Scientist: The target is a KTSC domain-containing protein from Pseudomonadota, with this sequence: MPSTSIREARYDPDTRILSVWFRASGLRYDYDDVPPEIYAAYKSAFSKGRFFNAFIRDHYKYRRHR

The starting design is a 93-residue minibinder: MSLQELIEKLIQMLEDFMDKYEELEGDKKKREKLFDSFAKEAIALLKEMIEKFPGQFTKSSKETLELLVEDIIKYGDKYAKEFESLLNEILNQ

Backbone model:
Amino acid sequence: MPSTSIREARYDPDTRILSVWFRASGLRYDYDDVPPEIYAAYKSAFSKGRFFNAFIRDHYKYRRHR
Amino acid sequence: MSLQELIEKLIQMLEDFMDKYEELEGDKKKREKLFDSFAKEAIALLKEMIEKFPGQFTKSSKETLELLVEDIIKYGDKYAKEFESLLNEILNQ
């Protein structure tokens, strides 16, 4: 599973939106309806990029933030 | 351990399994043995959640467990019916 380099992630528990800033592109993507359990596991993951690819990237709707 | 901690443990176990499974590309027998071991432990963990925390599954915990089970069963059909039965038990609470 390829690793994705993430510069920063922020989570809003009220909206359940996970915002991810990717290191290579500098772009921000917002992922919808991410359960707090998934975010808690993401924070604890040894490799944030591998976790993202495994449990977030293809599991939730997203959009690029401008 | 709380229900949340058990769910986080299952996620960590699945992540570890997926890493090892990827490392074993091309070795069908070792992948099958790895999945057997993981699946038995994951089933035990789901049973522990049901036994210790009846009626305590939230909408988000149900959504998370449904996602995890869906991902797990993609690795093989051998345990799929048992995973689905446990998931249905959780979802019907």

Where do they meet?

Colleague: Binder helices 1 and 3 cover a mostly helical site. Binder I11, L14, E15, M18 and L68 gather around target F55, while binder I7, S60, S61 and T64 meet target E37. Salt bridges link binder D19 and E22 to target R50, and binder E63 to target R16. All structures and effects on binding here are computed predictions, not measurements.

Scientist: Each candidate is compared with the best design so far, the parent sequence. What does Q4F do?

Colleague: Predicted binding is reduced. Q4, on binder helix 1, only grazes target E37 and A40. The phenylalanine candidate has no reliable bound arrangement, so its contacts cannot explain the loss.

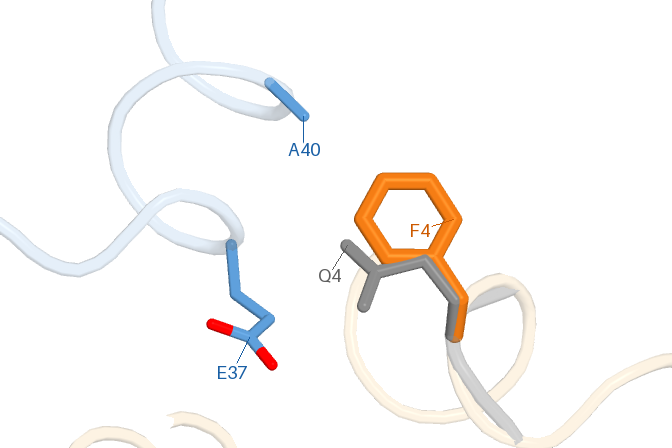
Q4F is laid onto the parent's pose, with the old side chain gray, the new one orange, and target E37 and A40 blue. These views use one predicted model apiece and draw its polar contacts as dashes; only those that persist from model to model count as bonds in the text.

Scientist: And S61A, on helix 3?

Colleague: It is predicted to bind more weakly. S61 hydrogen-bonds to target E37 through its backbone, which alanine could also do, yet the binder's placement becomes uncertain. Perhaps the serine hydroxyl helps shape the local backbone.

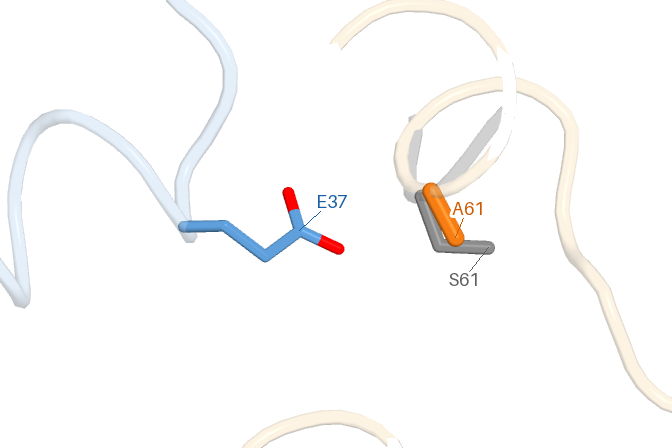
S61A is shown beside target E37.

Scientist: What about E22T, on helix 1?

Colleague: Predicted binding is essentially unchanged, and the parent sequence stays. E22 touches target M1, hydrogen-bonds to its backbone and pairs with target R50. Threonine keeps no lasting contact, which suggests those interactions are dispensable.

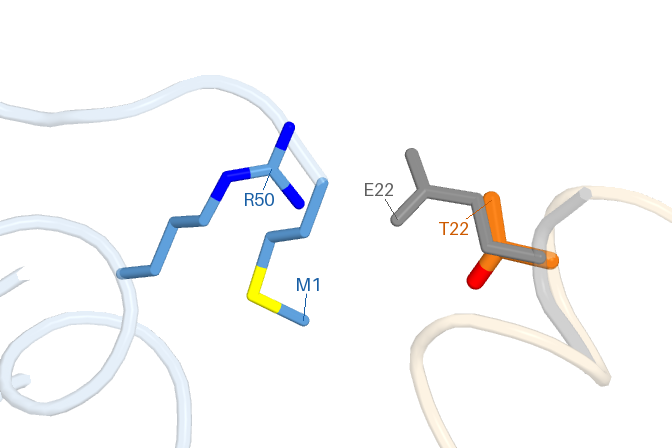
E22T is shown with target M1 and R50.

Scientist: How does L14F/L67F fare?

Colleague: Predicted affinity decreases. L14 on helix 1 rests against target F55, and L67 on helix 3 against target H59 and Y60. With both enlarged, no dependable complex emerges. Crowding is plausible, but neither substitution can be singled out.

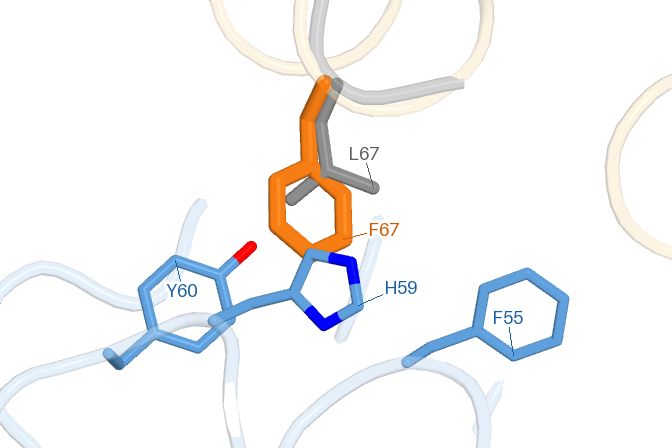
L67F is overlaid on the parent's pose near target F55, H59 and Y60.

Scientist: What happens with I7R?

Colleague: It is predicted to impair binding. I7, on helix 1, lies against target E37. Arginine might seem a natural partner for glutamate, but the candidate has no well-defined position on the target. Compact nonpolar packing may matter more here than opposite charge.

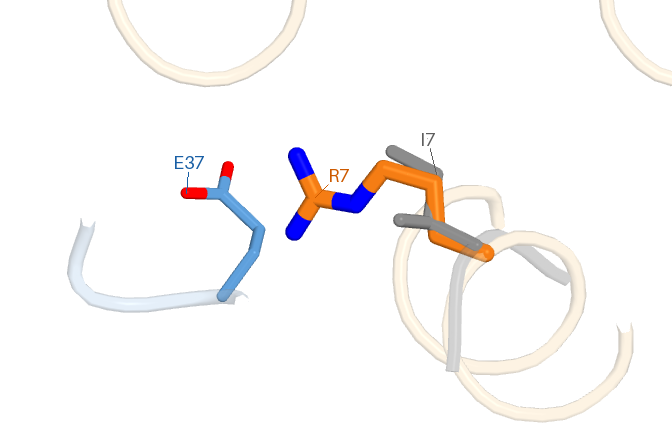
I7R is overlaid on the parent's pose beside target E37.

Scientist: And E15D/S60Y?

Colleague: The pair is predicted to be damaging, and the docking becomes uncertain. Aspartate shortens a helix 1 side chain that reaches target F55. Tyrosine replaces a small helix 3 residue that touches target P36 and hydrogen-bonds to target E37. Either change could be responsible.

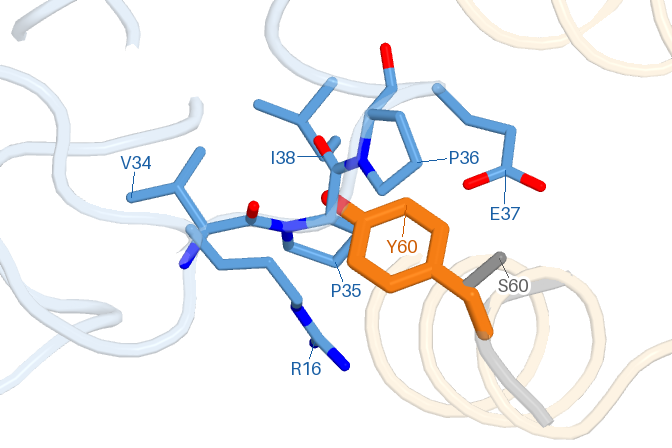
S60Y is overlaid on the parent's pose near target R16, P36 and E37.

Scientist: What does E15K do?

Colleague: Predicted binding is reduced, leaving the starting design as the parent sequence. E15 leans on target F55, whereas lysine yields no trustworthy arrangement. A positive charge may be unwelcome so near target R50.

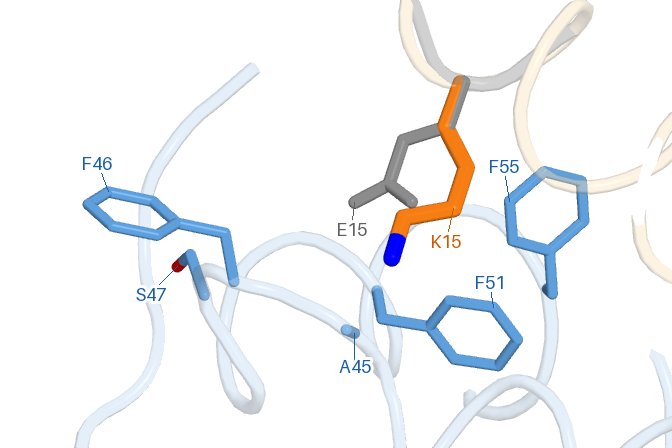
E15K is overlaid on the parent's pose near target S47, F51 and F55.

Scientist: And E15M?

Colleague: Predicted affinity increases greatly, and this becomes the parent sequence. Where glutamate meets only target F55, methionine lies against R50, F51 and F55. A flexible, uncharged chain probably suits this aromatic patch because it covers the rings without burying a charge. Elsewhere, binder Q4 gains a hydrogen bond to the backbone of target E37, and binder E8 replaces I11 against target A41.

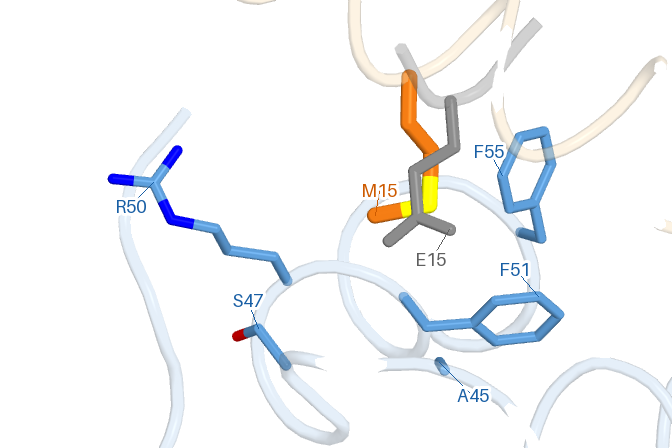
E15M is shown with target A45, S47, R50, F51 and F55.

Scientist: What about Q4R/M18I, both on helix 1?

Colleague: That candidate is predicted to bind more weakly. Arginine gives up glutamine's hydrogen bond and its packing against target E37 and A40, finding no steady partner. Isoleucine still touches target M1, as M18 does. The contacts point toward position 4, though the pair does not isolate it.

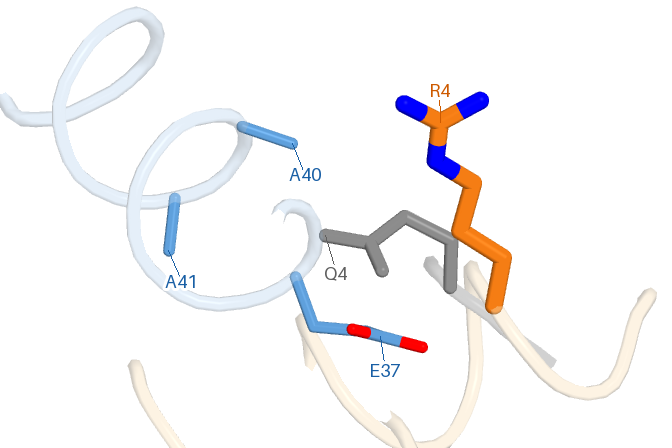
Q4R is shown with target E37, A40 and A41.

Scientist: How does I11F/M15F do, on the same helix?

Colleague: Predicted binding is sharply reduced. Both rings keep the old partners, with F11 adding target I38 and A41, and F15 adding target A54. On helix 3, however, L67 replaces L68 against target F55, and D71 loses its hydrogen bond to target H59. Extra bulk on one helix may unseat the other, so touching more residues need not mean fitting better.

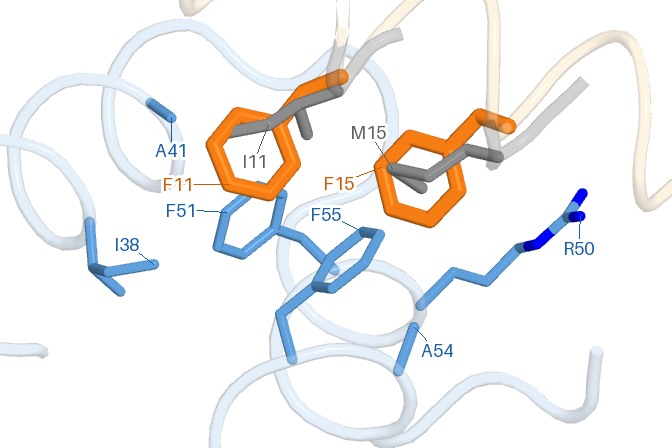
I11F/M15F is shown with target I38, A41, R50, F51, A54 and F55.

Scientist: And T64N?

Colleague: It is predicted to be severely damaging. T64, on helix 3, nestles against target E37 and I38, and with asparagine the binder cannot be placed reliably. Threonine's methyl-bearing branch probably fits against I38 better than a polar amide does.

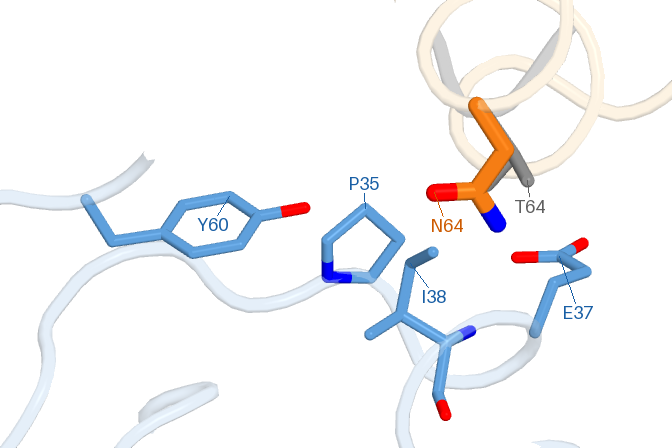
T64N is overlaid on the parent's pose near target P35, E37, I38 and Y60.

Scientist: What does D71M do, farther along helix 3?

Colleague: It is predicted to improve binding and joins E15M in the parent sequence. Aspartate's hydrogen bond to target H59 gives way to methionine packing against both H59 and F55. Extending the nonpolar cover over target F55 seems worth more than the polar link.

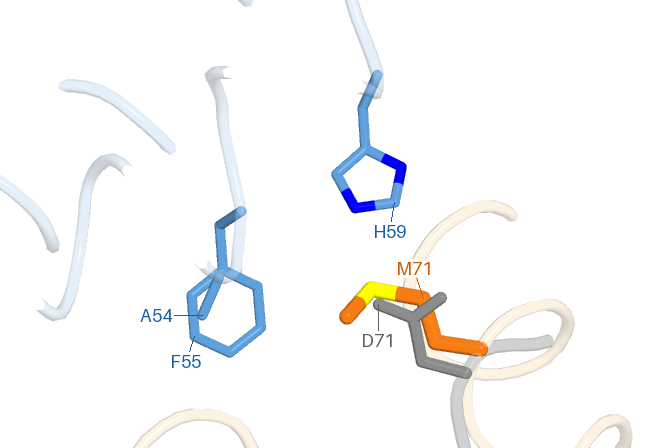
D71M is shown with target A54, F55 and H59.

Scientist: What about S60E?

Colleague: Predicted affinity decreases steeply. Serine fits against target P36 and hydrogen-bonds to target E37, while glutamate leaves no convincing complex. The likely reason is a longer, negative side chain that cannot donate that bond and repels E37.

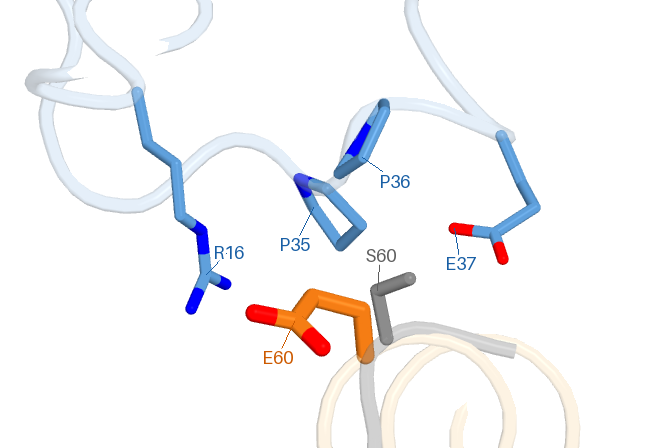
S60E is shown with target R16, P35, P36 and E37.

Scientist: And E63N, on the same helix?

Colleague: Predicted binding is reduced. Short, neutral asparagine loses the salt bridge to target R16 and finds no replacement. Binder S60 also loses its hold on target P36 and E37, so the bridge may help position this end of helix 3.

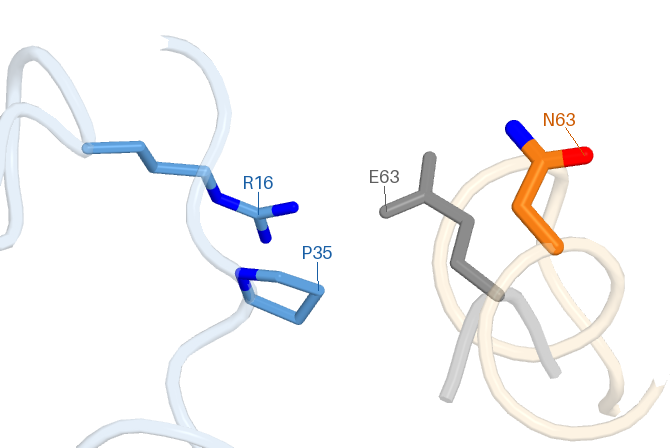
E63N is shown with target R16 and P35.

Scientist: How does L67Y fare?

Colleague: It is predicted to be tolerated, without a clear gain, and is not carried forward. Tyrosine keeps leucine's contact with target H59, adds target I38 and F55, and hydrogen-bonds to the F55 backbone. Binder M71 loses target H59, which may offset those additions.

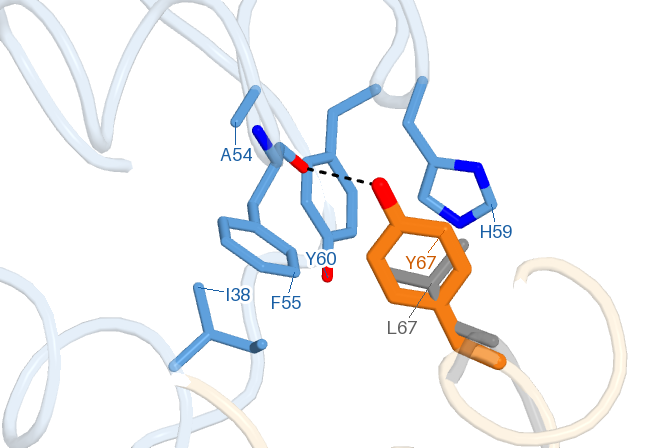
L67Y is shown with target I38, A54, F55, H59 and Y60.

Scientist: What happens with S60E/M71E?

Colleague: It is predicted to bind far more weakly, with no credible placement. Serine's hydrogen bond to target E37 is removed, and a charge replaces the methionine lying against target F55 and H59. S60E alone already brings a large predicted loss, so the share due to M71E is unknown.

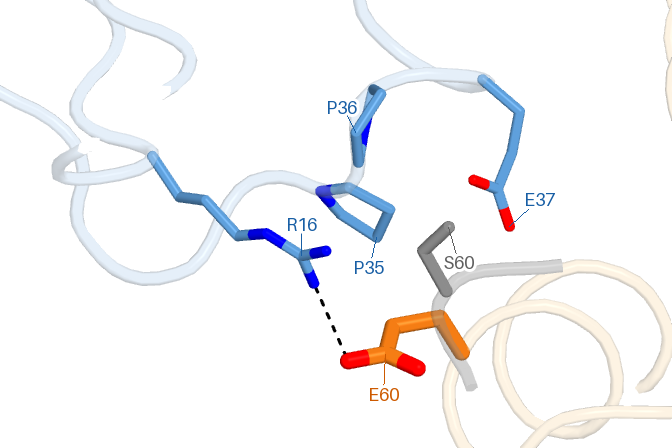
S60E from this pair is shown with target R16, P35, P36 and E37.

Scientist: And Q4F/E8V, on helix 1?

Colleague: Predicted binding is improved, and both substitutions enter the parent sequence. F4 trades glutamine's hydrogen bond to the target E37 backbone for packing across P36, E37 and A40. V8 keeps target A41 and adds E37. Binder I7 and I11 also gain contact with target E37, while binder S61 lets go of it. A more continuous nonpolar face may explain the gain. Q4F alone is predicted to impair the starting design, so its effect may depend on V8 or the two methionines, or V8 may supply the benefit.

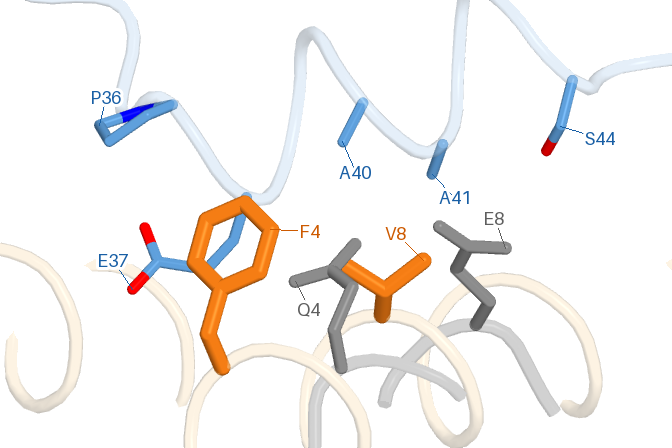
Q4F/E8V is shown with target P36, E37, A40, A41 and S44.

Scientist: Which design is best overall?

Colleague: The one carrying Q4F/E8V/E15M/D71M, which has a confidently modelled interface and is predicted to bind far more tightly than the start: MSLFELIVKLIQMLMDFMDKYEELEGDKKKREKLFDSFAKEAIALLKEMIEKFPGQFTKSSKETLELLVEMIIKYGDKYAKEFESLLNEILNQ

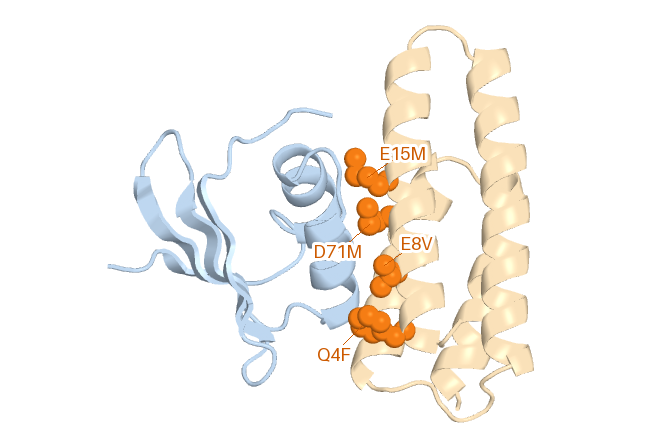
The whole final complex shows the target in pale blue, the binder in pale orange, and side chains that differ from the start as orange spheres.

Scientist: So what does this target want from a binder?

Colleague: The predictions favor nonpolar cover over target F51 and F55, supplied by binder I11, L14, M15, M18, L68 and M71. Methionine has the clearest support, strongly at position 15 and also at 71. Along the target helix from P36 to A41, they favor binder I7 with F4 and V8 as a pair. On helix 3, they favor small serines at 60 and 61, threonine at 64 against target I38, and glutamate at 63 opposite target R16. Binder position 22 tolerates threonine, and 67 tolerates tyrosine.

They disfavor binder arginine at 7, lysine at 15, and especially glutamate at 60 or asparagine at 64. Paired phenylalanines at 11 and 15, or at 14 and 67, also lower predicted affinity, so the target's aromatic patch appears best served by flexible or moderately sized nonpolar side chains.